The binder, an antibody Fv, covers a patch of helices, strands and loops on a viral minor tail protein. All structures here are computed, and every change in binding is a prediction rather than a measurement.

Target: MSVSINIGHTPNYATVYVGSLRLEFSYQTVIAFYGPDDSAVSVNAWGPTTGKHLNRVDGGDKANRVERDEFTRRLDAQLSKIGLS

Starting design: VH: DVQLQESGPSLVKPSQTLSLTCSVTGDSISNYDWSWIRKFPGNRLEYMGYVDYDGYAYYNPSLKSRISITRDTSKNQYYLDLNSVTTEDTATYYCANQALRYWGQGTLVTVSA VL: DIVLTQSPATLSVTPGNSVSLSCRASQSVYLLVHWYQQKSHESPRLLIKYSKKLVSGIPSRFSGSGSGTDFTLSINSVETEDFGMYFCQQRFNEPYTFGGGTKLEIK

In silico complex, binder last:
């Protein structure tokens, strides 16, 4: 299983690939994932800076963002499919 | 609701600088990352670059020595400057947010003597 | 740069029939392909995000599939308003390159 991290110019924003799973981090928290069978973007449960990170991910499509509990369940399912949870 | 509108000249002479403005309404440009895309005759699309919400800019390497993307948050505008144009730069130019969810209407720029 | 090759270049179809448009990437881009429609004198319109996710407001006759290097946009029962250009774009690595397009036209 390969892991790669892309830490670009933007502070506290990182893209991480774990096998076939792409994760977007704001600070230490996953705010979006793109897995083999599912993808999701989280609602903003933090502040304005994470709001800008989320807008980078989905262009501001707030209506299709997922509540944190559901987001976490779906992320965990994708992690399980690649053997991590 | 975010709306984008390109403005600038429709005709530019070879060797000059092509300068376009994207005016944004409905939200602050400081909340998004912003892109320029162009469409050549023959329907080929080229991703030109972006400026992020921090003011950092990325330029397509094919254009890197000629392109500048900047913004003015007080006017809620961002800009494209393309130096030393040739007839091969004739295209419809679009502004769009980085996620390409919002697009301007496009402006045709012809480079001709 | 990641090259996206779209085929066919032109696809002629009678309304009511179904079609599939191909996009092939020069390296794996995972699910990070978007599909756009562009009609004459209009801006591109995002149809499908991340290979498979239909954008809100896009008719359900559009669907996407594929991962890695091979991607497909499918249109079930083509309608007259569907004619125009279709582009794929990869969002894996900068520059976020587009395919050359497929023109969907009436047979």
């Amino acid at each position: 299983m390969s892991v790669s991290i892309n830490i670009g110019h933007t502070p506290n924003y990182a893209t991480v690939y774990v096998g076939s799973l792409r994760l977007e981090f704001s600070y230490q928290t996953v705010i979006a994932f793109y897995g083999p069978d599912d993808s999701a973007v989280s609602v903003n449960a933090w502040g304005p800076t994470t709001g800008k990170h989320l807008n980078r991910v989905d262009g501001g499509d707030k209506a299709n963002r997922v509540e944190r509990d559901e987001f976490t369940r779906r992320l965990d399912a994708q992690l399980s499919k690649i053997g991590l949870s | 609701d975010v709306q984008l509108q390109e403005s600038g000249p429709s005709l530019v002479k070879p060797s000059q600088t092509l300068s376009l403005t994207c005016s944004v309404t409905g939200d602050s440009i400081s909340n998004y990352d912003w892109s320029w895309i162009r469409k050549f005759p023959g329907n080929r699309l080229e991703y030109m670059g972006y400026v992020d919400y921090d003011g950092y800019a990325y330029y397509n390497p094919s254009l890197k020595s000629r392109i500048s993307i900047t913004r003015d948050t007080s006017k809620n505008q961002y800009y494209l400057d393309l130096n030393s144009v040739t007839t091969e730069d004739t295209a419809t130019y679009y502004c769009a947010n980085q996620a390409l969810r919002y697009w301007g209407q496009g402006t045709l720029v012809t480079v001709s003597a | 740069d990641i090259v996206l090759t779209q085929s066919p270049a032109t696809l002629s179809v009678t309304p009511g029939n179904s079609v599939s448009l191909s996009c092939r990437a020069s390296q794996s881009v995972y699910l990070l392909v978007h599909w756009y429609q562009q009609k004459s004198h209009e801006s591109p319109r995002l149809l499908i995000k991340y290979s498979k996710k239909l954008v809100s407001g896009i008719p359900s006759r559009f669907s996407g599939s594929g991962s890695g290097t091979d991607f497909t946009l499918s249109i079930n029962s083509v309608e007259t308003e569907d004619f125009g250009m279709y582009f794929c774009q990869q969002r894996f690595n900068e520059p976020y390159t587009f395919g050359g397009g497929t023109k969907l036209e009436i047979k």

Numbering runs sequentially along each chain. Binder residues are marked VH or VL; unmarked residues belong to the target. Each trial modifies the reference, the best design so far.

## Trial 1

Problem: VH Tyr53, hydrogen-bonded to His53, becomes Phe; VH Tyr58 and Gln98, without steady contacts, become Asp and Tyr; VL Tyr30, grazing Gly19, becomes Ile. Will the target be bound less tightly?

Solution: No, more tightly by prediction, making this the reference. VH Phe53 loses the hydrogen bond but still packs against Thr10, Lys52 and His53. VH Tyr98 meets Arg56, and VL Ile30 meets Tyr17 and Ser20. Added packing may explain the gain.

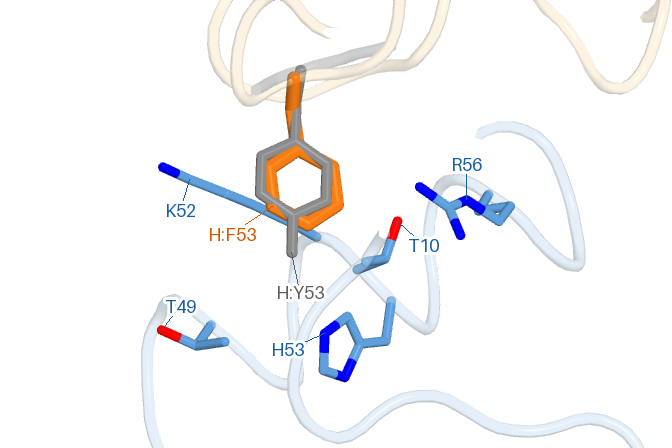
VH Tyr53 to Phe near Thr10, Lys52 and His53, with the old side chain gray, the new orange and the target blue. The close-ups each come from a single predicted structure, whose polar contacts are dashed; the text follows the consensus of the predictions, so the two can differ.

## Trial 2

Problem: VH Asp33, salt-bridged to Arg56, becomes Phe; VH Phe53, against Lys52, becomes His; VH Tyr56, against His9, becomes Glu; VH Ala99, grazing Asp58, becomes Phe. Which binds more strongly, variant or reference?

Solution: The reference, by a wide predicted margin. The variant has no reliable pose, so contacts cannot explain why.

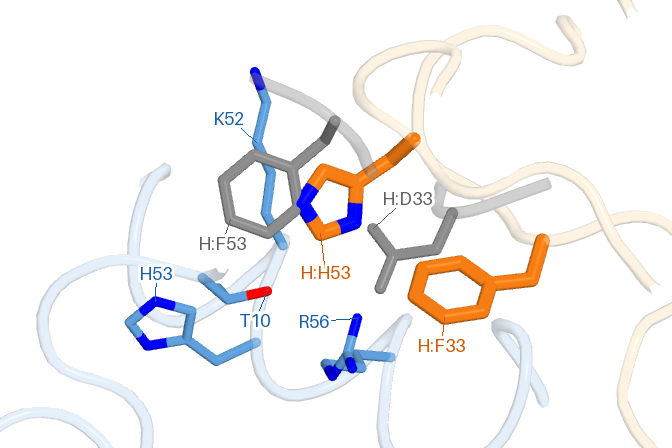
VH Phe53 to His and Asp33 to Phe, with His53 and Arg56.

## Trial 3

Problem: VH Tyr56, against His9, becomes Gly; VL Arg91, grazing Arg22, becomes Ser; VL Phe92, grazing Tyr17, becomes Asn; VL Asn93, without steady contacts, becomes Leu. Would dropping this variant mean missing a better binder?

Solution: Yes, it is predicted to bind better and becomes the reference. VL Ser91 and Asn92 make backbone hydrogen bonds to Arg22, and VL Asn92 also bonds to Tyr17. Removing a positive charge beside Arg22 may help, outweighing a lost salt bridge between VH Asp52 and Arg56.

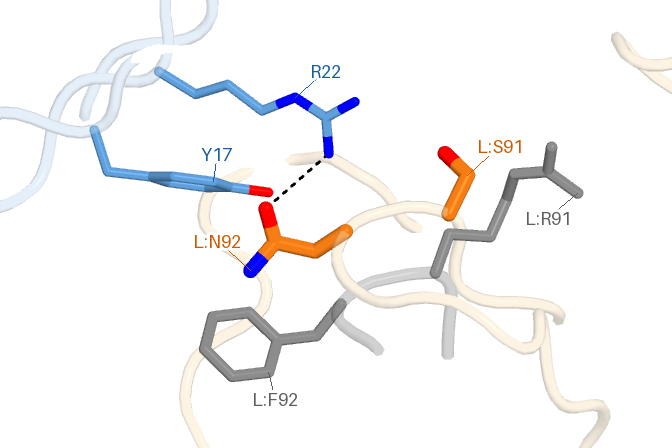
VL Phe92 to Asn and Arg91 to Ser, with Tyr17 and Arg22.

## Trial 4

Problem: VH Tyr32, against Asn55 and Gly59, becomes Val; VH Asp58, grazing His9, becomes Phe; VH Arg101, bonded to the Gly59 and Gly60 backbone, becomes Tyr; VL Ile30, against Tyr17, Tyr34 and Gly35, becomes Tyr. Do we lose affinity?

Solution: Yes, predicted affinity falls sharply. VH Val32 and Tyr101 both miss Gly59, and VL Tyr30 shifts toward Arg22. Releasing the Gly59 loop probably contributes.

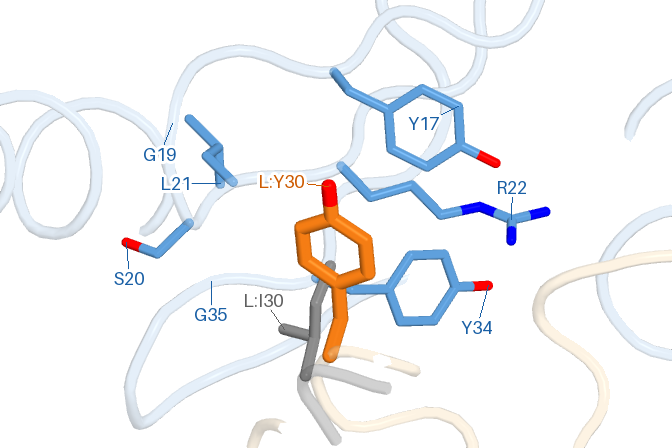
VL Ile30 to Tyr, with Tyr17, Arg22 and Tyr34.

## Trial 5

Problem: Suppose VH Tyr32, against Asn55 and Gly59, becomes Leu; VH Phe53, against Lys52, becomes Glu; VH Asp58, grazing His9, becomes Thr; and VL Glu94, salt-bridged to Arg56, becomes Tyr. Is that an upgrade?

Solution: No, a large predicted downgrade. VH Leu32 misses Gly59, VH Glu53 only skims its neighbours, and the salt bridge disappears. Charge seems a poor substitute for ring packing, even beside Lys52.

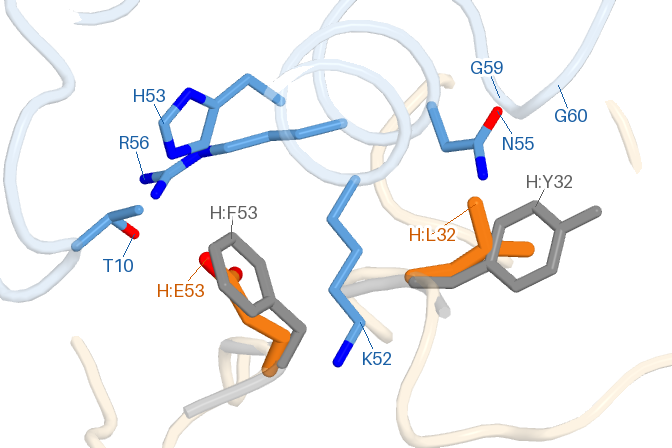
VH Phe53 to Glu and Tyr32 to Leu, with Lys52, His53 and Asn55.

## Trial 6

Problem: VH Tyr32, against Asn55 and Gly59, becomes Phe; VH Asp33, paired with Arg56, becomes Asn; VH Gly56, grazing His9, becomes Asn; VH Arg101, on the Gly59 loop, becomes Lys. Will binding loosen?

Solution: No, it is predicted to be about as tight; the reference stays. VH Phe32 preserves the packing and VH Asn56 meets His9, though the salt bridge goes. VH Lys101 has no steady contact, but its charge may still suit nearby Asp61.

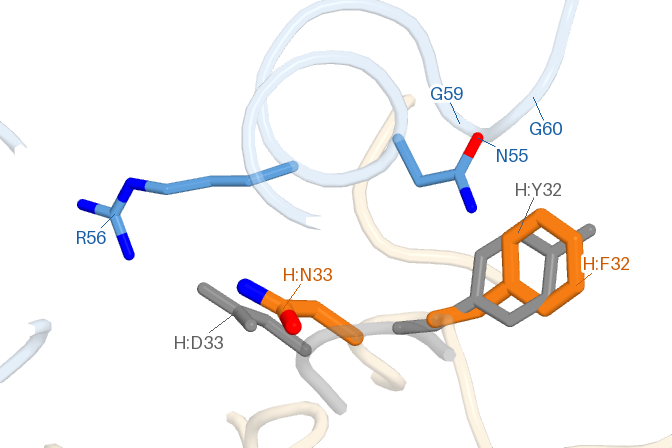
VH Tyr32 to Phe and Asp33 to Asn, with Asn55, Arg56 and Gly59.

## Trial 7

Problem: VH Ser30, grazing Lys52, becomes Thr; VL Leu31, against Asp37 and Asp38, becomes Ser; VL Lys53, bonded to Ser39 near Arg74, becomes Thr; VL Asn92, bonded to Tyr17 and Arg22, becomes Phe. How do variant and reference rank?

Solution: They look equivalent in the prediction, so the reference stands. VL Phe92 keeps the backbone bonds. New hydrogen bonds, VH Thr30 to Lys52 and VL Ser31 to Gly35, may offset losing those to Ser39 and the VL Glu94 salt bridge.

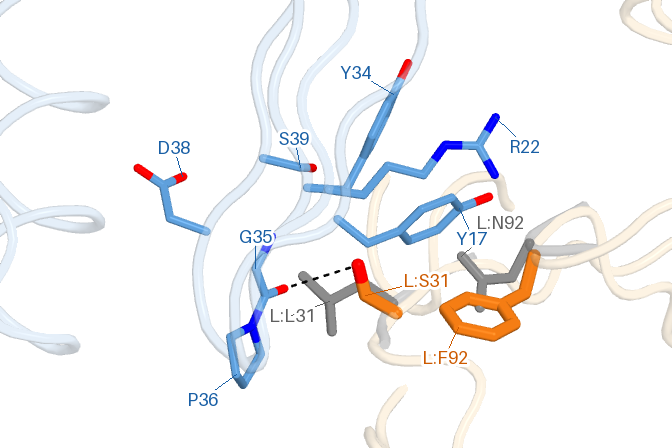
VL Leu31 to Ser and Asn92 to Phe, with Tyr17, Arg22 and Gly35.

## Trial 8

Problem: VH Asn31, backbone-bonded to Asn55, becomes Tyr; VH Ala57, grazing His9, becomes Val; VH Tyr102, grazing Gly59, becomes Pro; VL Leu32, against Arg22 and Tyr34, becomes Ser. Would skipping this variant cost us a better binder?

Solution: No, predicted binding is about the same, and the reference remains. VL Ser32 bonds to Tyr17 and Arg22. VH Arg101 loses its glycine bonds, but VH Asn97 gains one to Gly59, perhaps compensating.

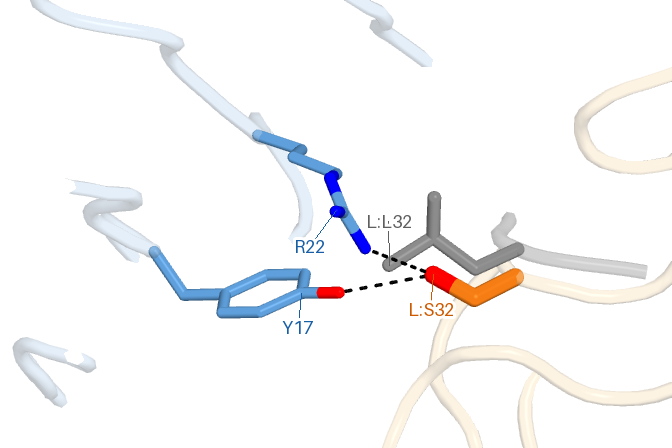
VL Leu32 to Ser, with Tyr17 and Arg22, the old binder laid onto the new pose.

## Trial 9

Problem: VH Tyr32, against Asn55 and Gly59, becomes Ser; VH Asp33, paired with Arg56, becomes Asn; VH Asp54, against Pro11, becomes Ser; VL Ile30, against Tyr17, Tyr34 and Gly35, becomes Phe. Does affinity suffer?

Solution: Yes, heavily, by prediction. VH Ser32 only brushes Asn55, and VL Phe30 leaves Tyr34 and Gly35. Since VH Asn33 was tolerated in trial 6, these packing losses are likelier causes.

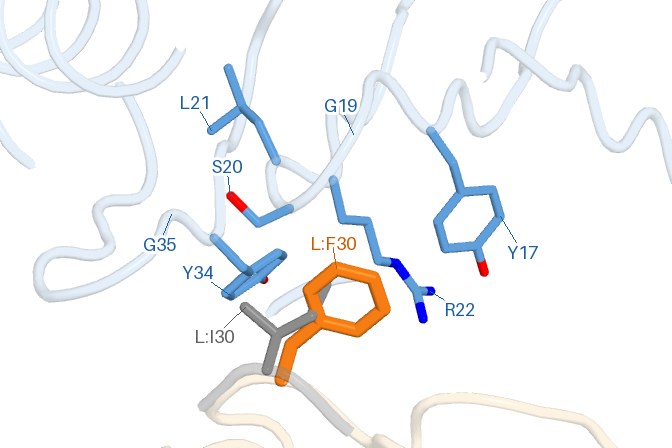
VL Ile30 to Phe, with Tyr17, Ser20 and Tyr34.

## Trial 10

Problem: Suppose VH Tyr32, against Asn55 and Gly59, becomes Phe; VH Tyr50, touching His9 and bonded to Arg56, becomes Val; VL Ile30, against Tyr17, becomes Gln; and VL Leu31, against Asp37 and Asp38, becomes Met. Is binding upgraded?

Solution: No, the model indicates a downgrade. VH Phe32 keeps its packing and VL Met31 finds Tyr34, but VH Val50 loses both partners, probably being too short. Polar VL Gln30 makes only glancing contact.

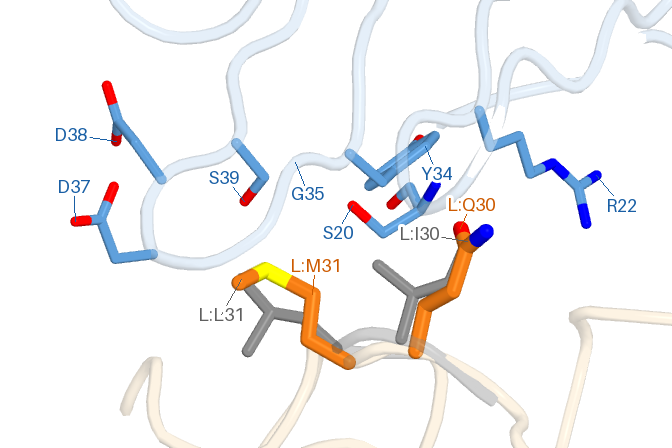
VL Ile30 to Gln and Leu31 to Met, with Ser20, Tyr34 and Asp38.

## Trial 11

Problem: VH Asn31, backbone-bonded to Asn55, becomes Phe; VH Asp52, bonded to His9 and Thr10, becomes Thr; VH Arg101, on the Gly59 loop, becomes His; VL Leu31, against Asp37 and Asp38, becomes His. Will the target be held less tightly?

Solution: Yes, weaker binding is expected. VH Thr52 packs without hydrogen bonding, VH His101 moves to Asp58, and VL His31 bonds to Ser39. Histidine, mostly neutral, may replace arginine poorly near Asp61.

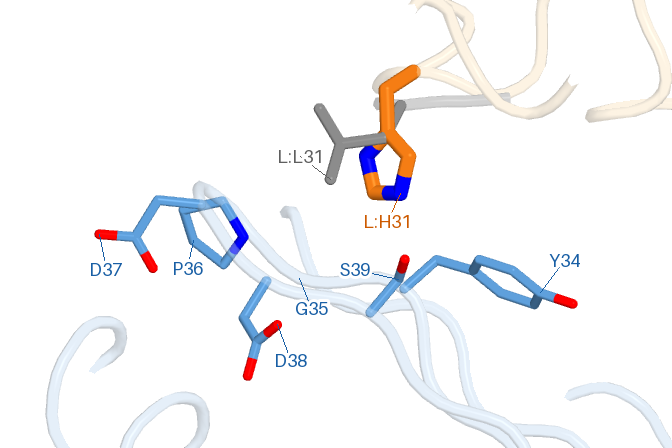
VL Leu31 to His, with Tyr34, Asp38 and Ser39.

## Trial 12

Problem: VH Asn31, backbone-bonded to Asn55, becomes Asp; VH Arg101, against Asp61, becomes Glu; VL Leu32, against Arg22, becomes Lys; VL Lys49, salt-bridged to Asp61, becomes Met. Which ranks higher, variant or reference?

Solution: The reference is predicted to bind far more strongly. No dependable pose emerges, so repulsion at Asp61 and Arg22 is only a plausible explanation.

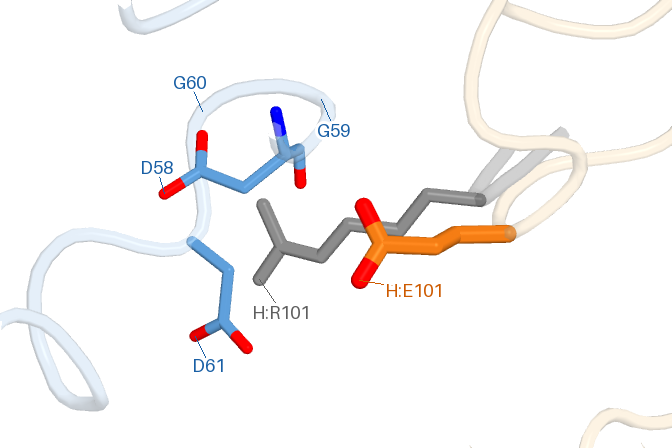
VH Arg101 to Glu, with Asp58, Gly59 and Asp61.

## Trial 13

Problem: VH Asn31, backbone-bonded to Asn55, becomes Leu; VH Gly56, grazing His9, becomes Thr; VH Tyr98, against Arg56, becomes Phe; VL Leu32, against Arg22 and Tyr34, becomes Val. Would discarding this variant sacrifice a better binder?

Solution: No, computed binding declines. The mutated residues keep most contacts, though VL Val32 misses Tyr34. Elsewhere, VH Asp52 and Arg101 lose bonds to Thr10 and Gly60. No single cause stands out.

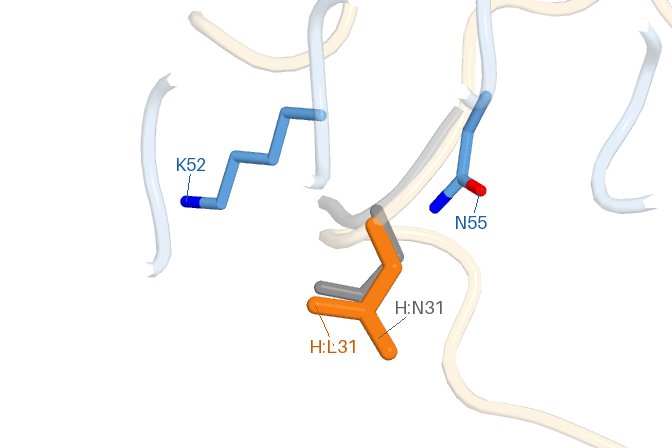
VH Asn31 to Leu, with Lys52 and Asn55.

## Trial 14

Problem: VH Gly56 and Asp58, both grazing His9, become Asn and Tyr; VL Leu31, against Asp37 and Asp38, becomes Asn; VL Asn92, bonded to Tyr17 and Arg22, becomes Phe. Do we lose affinity?

Solution: Yes, the predicted drop is large. VL Asn31 leaves both aspartates, and VL Phe92 loses the backbone bonds it kept in trial 7. VH Tyr58 meets His9 while VH Tyr50 and Asp52 lose it, suggesting a disturbed fit.

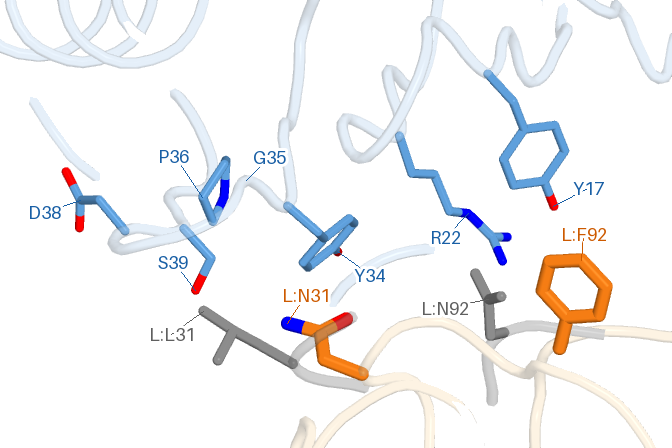
VL Leu31 to Asn and Asn92 to Phe, with Tyr17, Arg22 and Asp38.

## Trial 15

Problem: Suppose VH Ala57, grazing His9, becomes Val; VH Tyr98, against Arg56, becomes Phe; VH Ala99, against Asp58, becomes Phe; and VH Arg101, on the Gly59 loop, becomes Ala. Is that an improvement?

Solution: No, a steep predicted downgrade. Both phenylalanines keep their partners and VH Val57 gains a backbone bond to His9, but VH Ala101 loses contact. The missing positive charge may matter again.

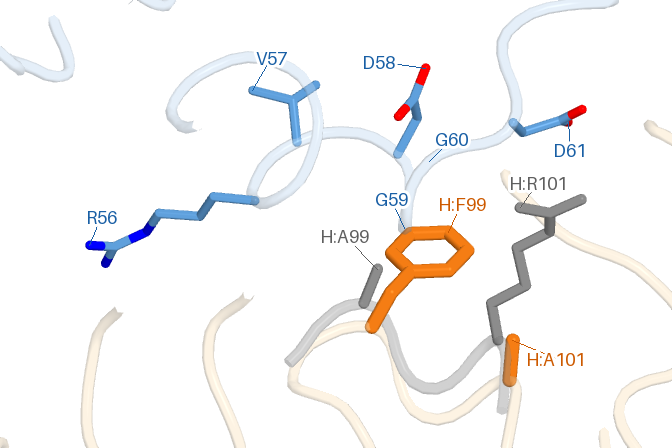
VH Ala99 to Phe and Arg101 to Ala, with Asp58, Gly59 and Asp61.

## Trial 16

Problem: VH Tyr50, touching His9 and bonded to Arg56, becomes Asn; VH Asp54, against Pro11, becomes Asn; VL Leu32, against Arg22 and Tyr34, becomes Phe; VL Tyr50, bonded to the Val57 backbone, becomes Phe. Will binding weaken?

Solution: Yes, the model expects looser binding. VH Asn50 loses both partners, and VL Phe50, lacking a hydroxyl, loses its Val57 bond. Both losses plausibly contribute.

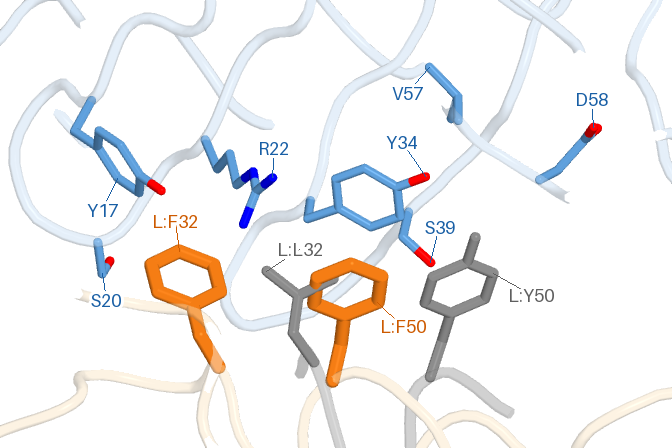
VL Leu32 to Phe and Tyr50 to Phe, with Arg22, Tyr34 and Val57.

## What this target wants

The best design comes from trial 3, includes the mutations of trial 1, and is predicted to bind far better than the start.

Final design: VH: DVQLQESGPSLVKPSQTLSLTCSVTGDSISNYDWSWIRKFPGNRLEYMGYVDFDGGADYNPSLKSRISITRDTSKNQYYLDLNSVTTEDTATYYCANYALRYWGQGTLVTVSA VL: DIVLTQSPATLSVTPGNSVSLSCRASQSVILLVHWYQQKSHESPRLLIKYSKKLVSGIPSRFSGSGSGTDFTLSINSVETEDFGMYFCQQSNLEPYTFGGGTKLEIK

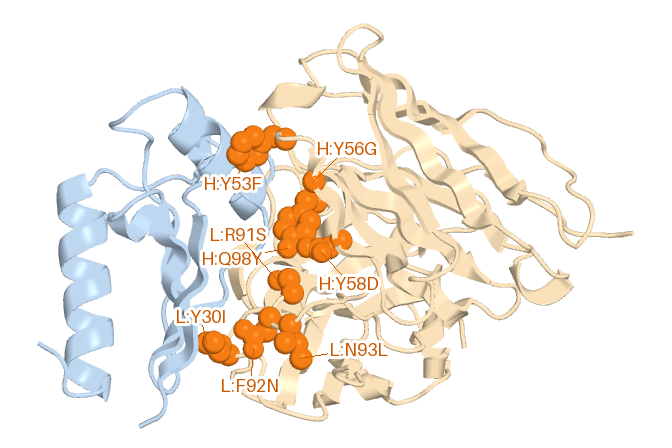
The final complex, target pale blue and binder pale orange, with changed side chains as orange spheres.

Mutations always came in groups, so each preference is an inference. The predictions favor an aromatic ring at VH 32 over Asn55 and Gly59, Phe at VH 53 against Lys52 and His53, and Tyr at VH 50 and VH 98 around Arg56. They favor positive side chains at VH 101 and VL 49 near Asp61. They also favor Ile at VL 30 against Tyr17, Tyr at VL 50 against Tyr34, and backbone hydrogen bonds from VL 91 and VL 92 to Arg22.

The predictions disfavor shrinking VH Tyr32 or Tyr50, removing the charge at VH 101, replacing VH Asp58, and placing rings at VL 30 or VH 99. Individual salt bridges to Arg56 appear more expendable.